The surface this binder covers is built mostly of β-strands and the loops around them, with charged and hydrophobic side chains lying side by side. It belongs to an ACT domain-containing protein from Oligoflexus, and the binder is an antibody Fv. All structures and binding outcomes here come from computation, and none has been measured.

Target sequence: MLYHAEILARDEEGVMERILRVFRHRGYSTRTLRATCDQEQNLIHIEIEGDSERPLSQLSLQIEKLCEVIEVTVGSLPAVLPKFESRGLNQVMRRPVYASSSRG

Starting binder: VH: EVQLVQSGAEVKKPGASVKVSCKASGFTSKNNIAHWVRQRPGQGLEWIGWIITRDGNAMFDPKFQGKARITVDASISTAYLELSRLRSDDTAVYYCSRGFLKYWGQGTLVTVSS VL: AVVMTQTPLSLPVTLGQPASISCKSSQSLYYSSFSYRLNWFQQRPGQSPKRLIYLLLIRVSGVPDRFSGSGSGTDFTLKISRVEAEDLGVYYCWQKYIFGGTFGQGTKLEIK

Computed backbone of the complex, before any changes:
Amino acid sequence: MLYHAEILARDEEGVMERILRVFRHRGYSTRTLRATCDQEQNLIHIEIEGDSERPLSQLSLQIEKLCEVIEVTVGSLPAVLPKFESRGLNQVMRRPVYASSSRG
Amino acid sequence: EVQLVQSGAEVKKPGASVKVSCKASGFTSKNNIAHWVRQRPGQGLEWIGWIITRDGNAMFDPKFQGKARITVDASISTAYLELSRLRSDDTAVYYCSRGFLKYWGQGTLVTVSS
Amino acid sequence: AVVMTQTPLSLPVTLGQPASISCKSSQSLYYSSFSYRLNWFQQRPGQSPKRLIYLLLIRVSGVPDRFSGSGSGTDFTLKISRVEAEDLGVYYCWQKYIFGGTFGQGTKLEIK
Repeated sequence: MLYHAEILARDEEGVMERILRVFRHRGYSTRTLRATCDQEQNLIHIEIEGDSERPLSQLSLQIEKLCEVIEVTVGSLPAVLPKFESRGLNQVMRRPVYASSSRG
Repeated sequence: EVQLVQSGAEVKKPGASVKVSCKASGFTSKNNIAHWVRQRPGQGLEWIGWIITRDGNAMFDPKFQGKARITVDASISTAYLELSRLRSDDTAVYYCSRGFLKYWGQGTLVTVSS
Repeated sequence: AVVMTQTPLSLPVTLGQPASISCKSSQSLYYSSFSYRLNWFQQRPGQSPKRLIYLLLIRVSGVPDRFSGSGSGTDFTLKISRVEAEDLGVYYCWQKYIFGGTFGQGTKLEIK
């Protein structure tokens, strides 16, 4: 199933790697990743889209255990995402994954 | 399971201060964000600010800067909203929320009248 | 700051018929291909708000599938395919920032 994860965490050394390790070790593949840092507040915002056969409740529980993590939101996405046009969201959900893929 | 219980209604005069409490129970996460939202009579919801409950770092919508203060007592799992220099247009129901607006308290009516 | 404008402010409905609520932002909410920081809330009379939809498209667990969100850029829509009596109340869009957000003014869904 396709999933989306949104994570807010303190931007301490190695936090992104620890978060991504949870996804990898628990069988949650990553198709896209976006991270935005706020240096004034020392926070990092991480958005991930991917797929997995694993329960999403397990993912959120494991991410929440990390001491830097402030908030986690995980949800399943439709199997066929709407295409986004210049005025619509339909094509946005069909982003190419190899630009953000973790398979490299 | 998850519950947010707020303090009771308050009646205040203009110029006074008020402190509303929100006690949380049933949360499994060690890190959490407590939000405060107000709703004036007959009007919509207004986000006030948030606090990270573990370290007390708070952030506010600009229109509440200097008006609102958000604090937390982690030992009793309670967040607080303090409003100063109250005016009649501060009359509202004040909600606390956690889980990024997933869980809501019952609301606390604050009435400011002369 | 982003301003969220809802239309209509009052929406009279007939039970069993569709309803559509519009929300427009003063700035584009398009951040990335999947960063749609738009939420919908329902507030029944005398109750606290309840989150219906987050990330534009995702229904909160327990929300009926007659509710759906759509939109792009600055224009967003909440649809109810068949209005039921329990759906009456006020609906708010919420644009989520990383650290906060902004509500629309609300749309009151009421019987004709």

Binder residues carry the prefix H: for the heavy chain or L: for the light chain, and residues without a prefix are the target's. Numbering runs sequentially along each chain. Each design is made from, and compared with, the working design, the best one so far. The modelled pose shifts in nearly every design, so contacts can also change far from a mutation.

We begin with H:W50L in CDR-H2, where the tryptophan only grazes Leu43. With this mutation in place, the binder is predicted to roughly match the starting design. The leucine finds no lasting contact, while L:Arg37 gains a salt bridge to Glu6. The large ring seems to contribute little in this pose.

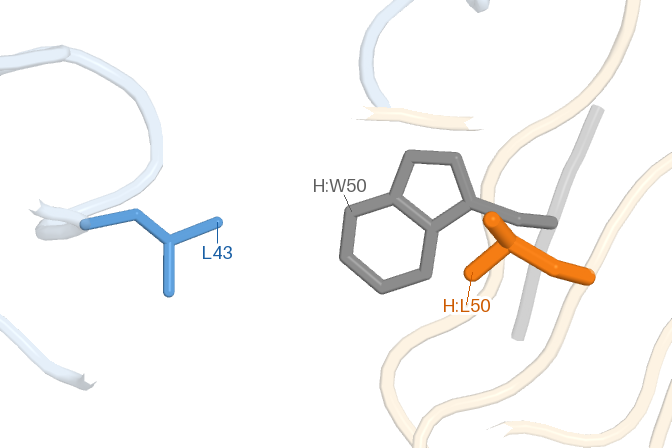
H:W50L near Leu43, with the old side chain in gray, the new one in orange and target residues in blue. These views use one predicted model apiece and draw its polar contacts as dashes; the text follows the consensus of the predictions, so the two can differ.

The next design pairs H:N31S with L:S32G. In CDR-H1, H:Asn31 has no steady partner, and in CDR-L1, L:Ser32 rests against Arg34. Carrying both mutations, the binder is expected to bind much like the working design. The new serine brushes Glu71 and the glycine lets go of Arg34, apparently an exchange of minor contacts.

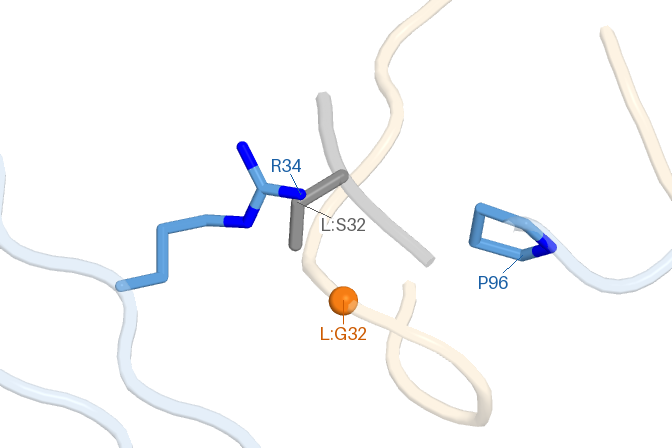
L:S32G with Arg34 and Pro96, the old binder overlaid on the new pose.

Consider L:Y36S, which removes a CDR-L1 ring in light contact with Phe84. Predicted affinity is neither clearly raised nor lowered. The serine makes no stable contact, but L:Ser33 settles against Phe84 and may make up for the loss.

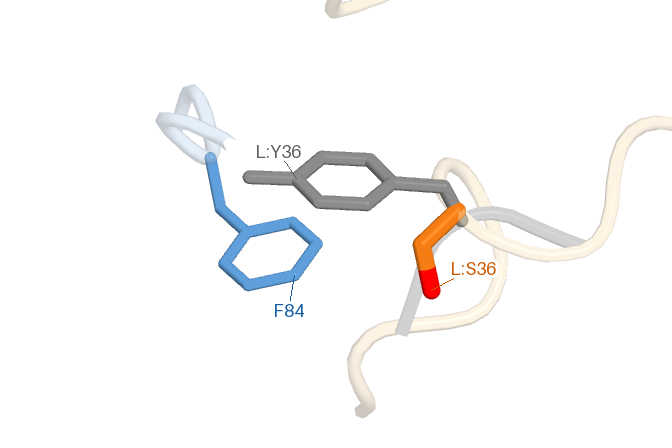
L:Y36S beside Phe84, the old binder overlaid on the new pose.

L:S33I, L:Y36D and L:R37V come together in the same loop. L:Ser33 has no regular partner, L:Tyr36 skims Phe84, and L:Arg37 hydrogen-bonds to His45 and forms a salt bridge with Glu47. Introducing all three leaves the computed affinity about where it was. The isoleucine grazes Arg87, the aspartate pairs with Arg34, and the valine holds nothing. One salt bridge may be standing in for another.

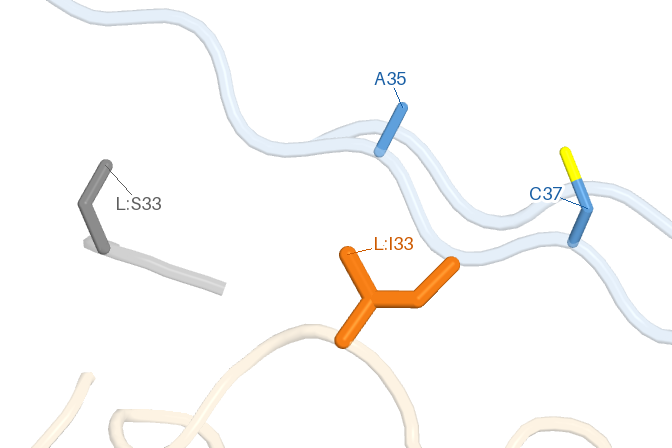
L:S33I with Ala35 and Cys37, the old binder overlaid on the new pose.

Now take H:F100Y with L:I58N. In CDR-H3, H:Phe100 lies against Glu71 and makes a backbone hydrogen bond with it, while in CDR-L2, L:Ile58 sits on Gly75 and Leu77. Once these mutations are introduced, the binder becomes far tighter in the prediction, and this is the new working design.

The tyrosine keeps the packing on Glu71 without the hydrogen bond. The asparagine lies along Gly75 and Ser76 and hydrogen-bonds to the Ser76 backbone. Elsewhere, L:Ser33 bonds to Glu47 and L:Arg37 pairs with Glu6. An amide can satisfy exposed backbone as isoleucine cannot, which may explain the gain, although neither mutation is tested alone.

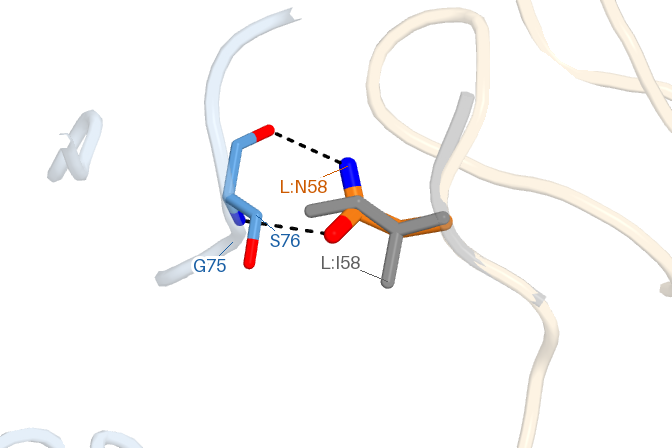
L:I58N with Gly75 and Ser76, the old binder overlaid on the new pose.

L:N58T replaces that backbone-bonded asparagine, and L:I98Q replaces a CDR-L3 isoleucine resting on His45. With the pair in place, the modelled binder falls far short of the working design. The threonine hardly reaches Ser76. The glutamine keeps His45 and adds packing and a hydrogen bond at Thr36, so the lost bond at L:58 is the likelier cause.

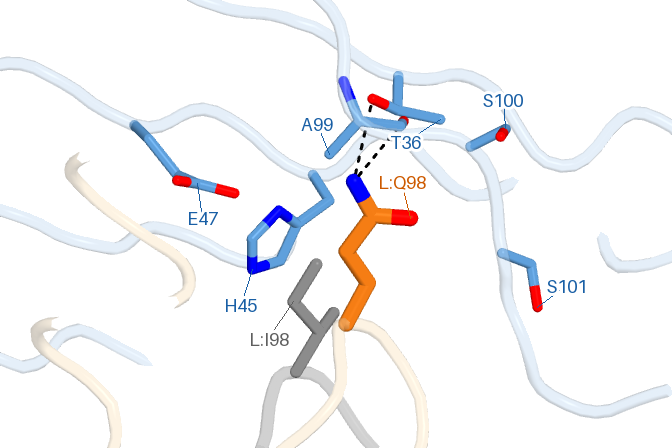
L:I98Q with Thr36, His45 and Glu47 among the nearby target residues.

H:I33L alters a CDR-H1 side chain that lies against Ile70 and Glu71. Carrying it, the binder is predicted to bind about as well as the working design. Leucine keeps the same partners, as suits a residue of equal size and similar chemistry. The mutation is not kept here.

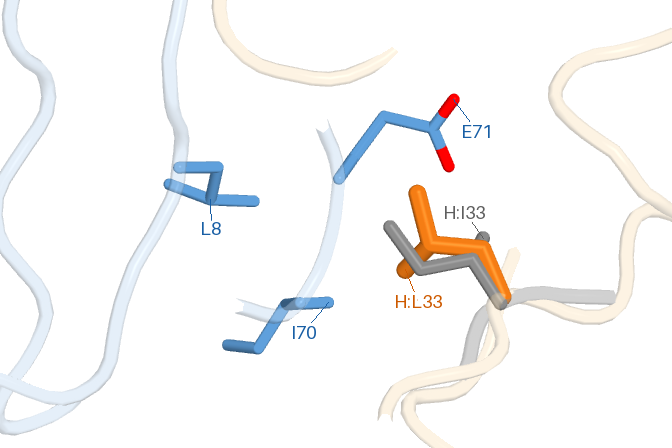
H:I33L with Leu8, Ile70 and Glu71.

Consider H:S29A together with L:N58S. H:Ser29 has no lasting contact with the target, whereas L:Asn58 holds Gly75 and Ser76. Relative to the working design, computed affinity is sharply lowered. The alanine stays idle, the new serine only brushes Gly75 and Ser76, and H:Ile52 leaves Leu43. Serine, like threonine, is probably too short to make the asparagine's backbone bond, so polarity alone seems insufficient.

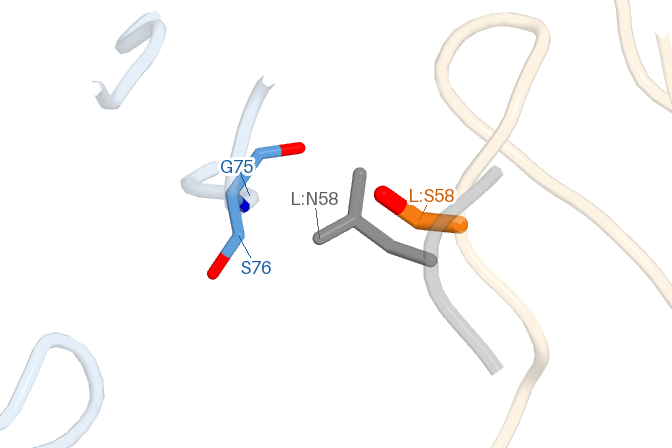
L:N58S with Gly75 and Ser76.

L:R37Y replaces an arginine that by now forms salt bridges with Glu6 and Glu47 and a hydrogen bond with His45. Introducing it raises the predicted affinity, and this becomes the working design. The tyrosine hydrogen-bonds to His4 and Glu47 and packs against both, as well as Glu6. H:Met59 also comes to rest on Gln41. A ring that covers the sheet while offering a hydroxyl appears to suit this acidic patch better than a flexible positive charge.

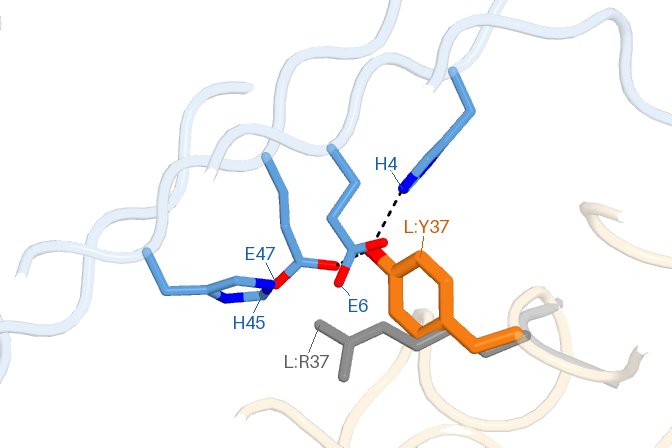
L:R37Y with His4, Glu6, His45 and Glu47.

H:I33Y puts a ring in place of the isoleucine on Ile70 and Glu71. Once it is introduced, the model makes the binder weaker. The tyrosine retains only Glu71. H:Asn32 and H:Ile52 also lose Ile70, and H:Arg54 loses its bond to the Cys67 backbone. Since leucine is tolerated here, the likely trouble is bulk that pushes the neighboring residues off Ile70.

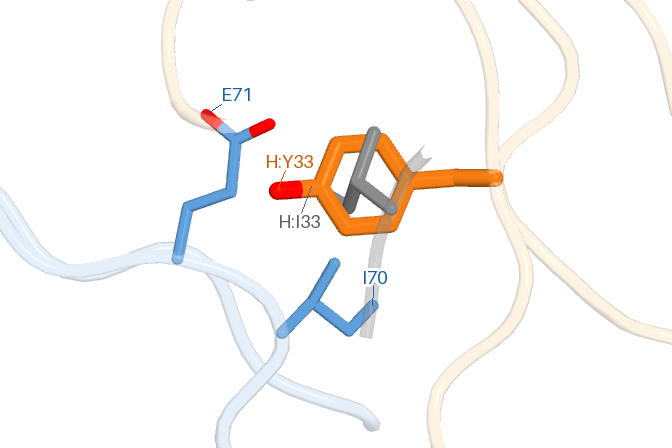
H:I33Y with Ile70 and Glu71.

The next design combines H:N32K, H:I33L and L:F99Y. H:Asn32 lies against Ile70 and bonds to its backbone, H:Ile33 covers Ile70 and Glu71, and L:Phe99 in CDR-L3 rests on Asp38 and Leu43. With these in place, the binder is predicted to outbind the working design, and all three are carried forward.

The lysine packs on Val69 and Ile70 and hydrogen-bonds to the backbone of Glu64, Leu66 and Val69. Carbonyls exposed where a helix ends are natural partners for its amino group. The tyrosine lies on Leu8 and Leu43 and bonds to Asp38. H:Arg54 gains a salt bridge to Glu12 and H:Tyr100 reaches Glu64, though L:Tyr37 stops packing on Glu47. The leucine keeps the old contacts and made little difference alone earlier, so the gain probably comes from the lysine, the tyrosine or both.

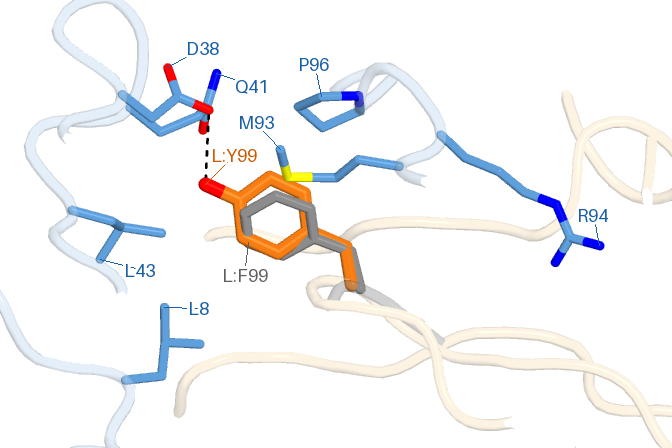
L:F99Y with Leu8, Asp38 and Leu43 among the nearby target residues.

Next come L:Y36W, L:L57S and L:Y99F. L:Tyr36 now nestles against His4, Leu77 and Pro82, L:Leu57 in CDR-L2 touches Pro78, and L:Tyr99 holds Leu8, Leu43 and Asp38. Carrying these mutations, the binder is expected to bind worse than the working design. The tryptophan loses His4, the serine merely skims Ser76 and Pro78, and the phenylalanine keeps its packing but cannot hydrogen-bond to Asp38. The heavy chain's links from H:Tyr100 to Glu64 and H:Arg54 to Glu12 also go. Any of the three mutations could contribute.

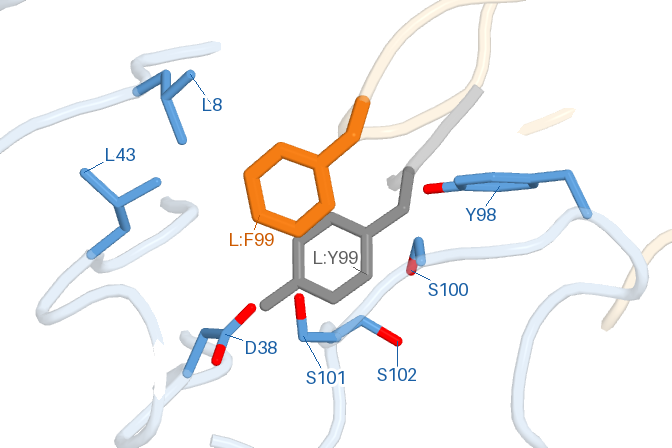
L:Y99F with Leu8, Asp38 and Leu43 among the surrounding target residues.

Consider L:Y36W and L:Y99F again, replacing the same two tyrosines, this time with L:I98P at the isoleucine on His45. Predicted affinity is lowered. The tryptophan keeps only Pro82, and the proline touches His45 and Met93. Again the Asp38 hydrogen bond disappears and H:Tyr100 leaves Glu64. The repetition suggests that one or both tyrosines matter, though the proline may carry its own cost.

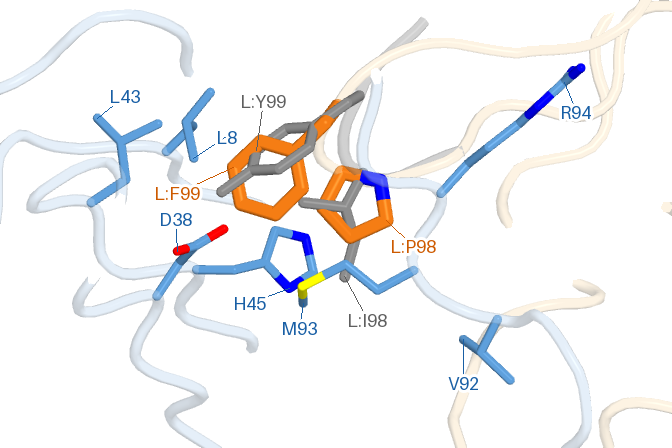
L:Y99F and L:I98P with Leu8, Asp38, Leu43, His45 and Met93.

H:N57V changes a CDR-H2 residue that only brushes Gln41, and L:Y99L changes the tyrosine on Leu8, Leu43 and Asp38. Introducing them lowers the computed affinity. The valine is as marginal as the asparagine was. The leucine touches Leu8 and Pro96 but gives up Leu43 and Asp38, while H:Tyr100 loses Glu64 and its packing on Val72. Hydrophobicity alone seems a poor substitute for the ring and hydroxyl at L:99.

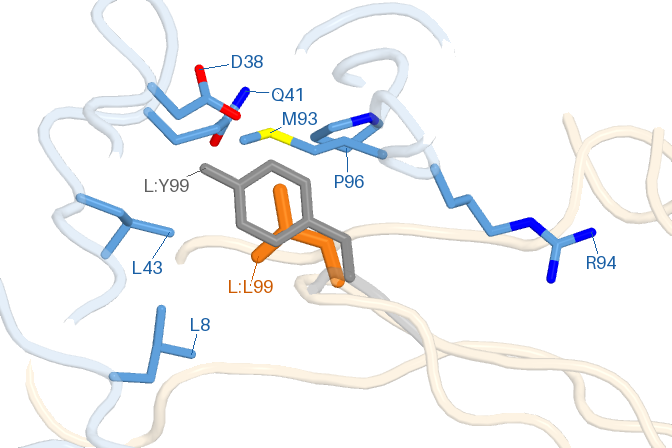
L:Y99L with Leu8, Asp38, Leu43 and Pro96.

Now L:I98P is made alone, at the isoleucine resting on His45. Once it is introduced, the binder becomes weaker in the model. Proline still contacts His45, but the adjacent L:Tyr99 loses its bond to Asp38, H:Arg54 parts from Glu12, and H:Tyr100 no longer packs on Val72. Proline restricts the backbone and may misplace its neighbor, a cost its own contacts would not reveal.

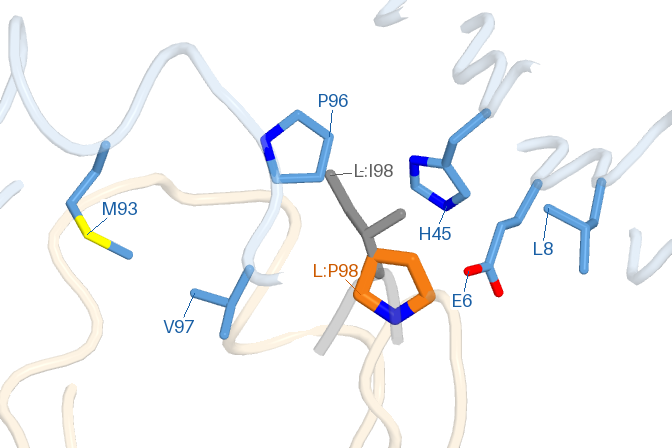
L:I98P with Glu6, Leu8, His45 and Met93.

H:Y100R and L:Y31R bring in two arginines. H:Tyr100 packs on Glu64, Glu71 and Val72, bonding to Glu64 and the Val72 backbone, while L:Tyr31 in CDR-L1 grazes Arg34, Glu47 and Val92. With both in place, the binder appears in the model to match the working design, which stays unchanged. H:Arg100 forms a salt bridge with Glu64 and keeps the backbone bond. L:Arg31 pairs with Glu47 but sits close to the like-charged Arg34, and H:Arg54 loses Glu12. Gains and losses plausibly cancel.

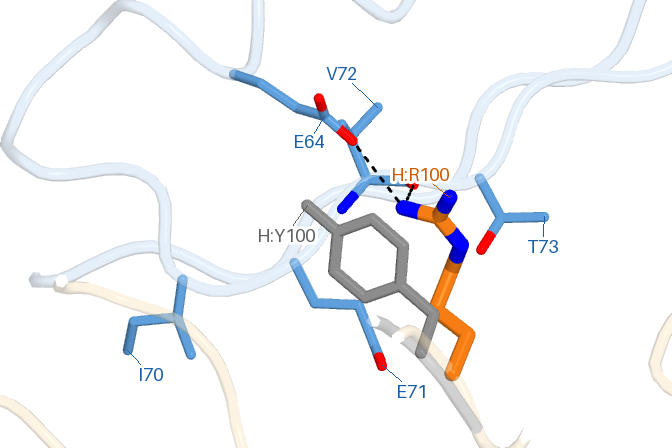
H:Y100R with Glu64, Ile70, Glu71, Val72 and Thr73.

Take L:N58V with L:Y99D, replacing the asparagine bonded to the Ser76 backbone and the tyrosine bonded to Asp38. Carrying them, the binder is predicted to bind far worse than the working design. Valine keeps Gly75 but cannot make the side-chain hydrogen bond. Aspartate abandons Leu8 and Leu43 and brings a negative charge up to Asp38, and H:Tyr100 loses Glu64. Both mutations probably hurt, in unknown proportions.

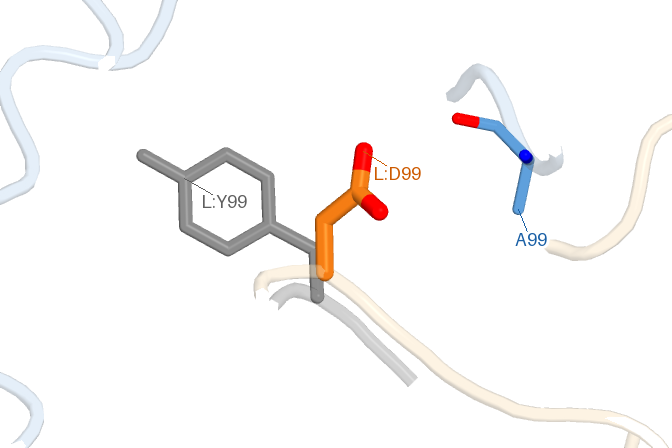
L:Y99D with Ala99 of the target, the old binder overlaid on the new pose.

The best design overall carries H:N32K, H:I33L, H:F100Y, L:R37Y, L:I58N and L:F99Y. It is predicted to bind far better than the start, and its interface is modelled with confidence.

Final binder: VH: EVQLVQSGAEVKKPGASVKVSCKASGFTSKNKLAHWVRQRPGQGLEWIGWIITRDGNAMFDPKFQGKARITVDASISTAYLELSRLRSDDTAVYYCSRGYLKYWGQGTLVTVSS VL: AVVMTQTPLSLPVTLGQPASISCKSSQSLYYSSFSYYLNWFQQRPGQSPKRLIYLLLNRVSGVPDRFSGSGSGTDFTLKISRVEAEDLGVYYCWQKYIYGGTFGQGTKLEIK

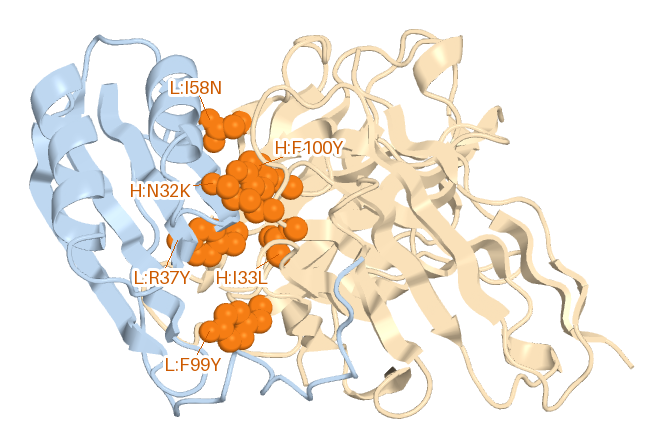
The whole final complex, with the target in pale blue, the binder in pale orange and side chains that differ from the start as orange spheres.

Against this target, the predictions favor side chains that both pack and hydrogen-bond. They favor asparagine at L:58 for the Ser76 backbone, tyrosine at L:37 over His4, Glu6 and Glu47, and tyrosine at L:99 between Leu8, Leu43 and Asp38. On the heavy chain, they favor lysine at H:32 for the backbone around Glu64 to Val69, isoleucine or leucine at H:33 on Ile70, and tyrosine, or perhaps arginine, at H:100 reaching Glu64 and Val72. Of the retained mutations, only L:R37Y shows a predicted gain in isolation, so the case for the others rests on combinations.

The predictions argue against short or purely hydrophobic residues at L:58, a bulky ring at H:33, proline at L:98, and losing the hydroxyl at L:99, especially for an acid facing Asp38. Adding salt bridges brings no dependable predicted gain, even with so many charged residues on this surface.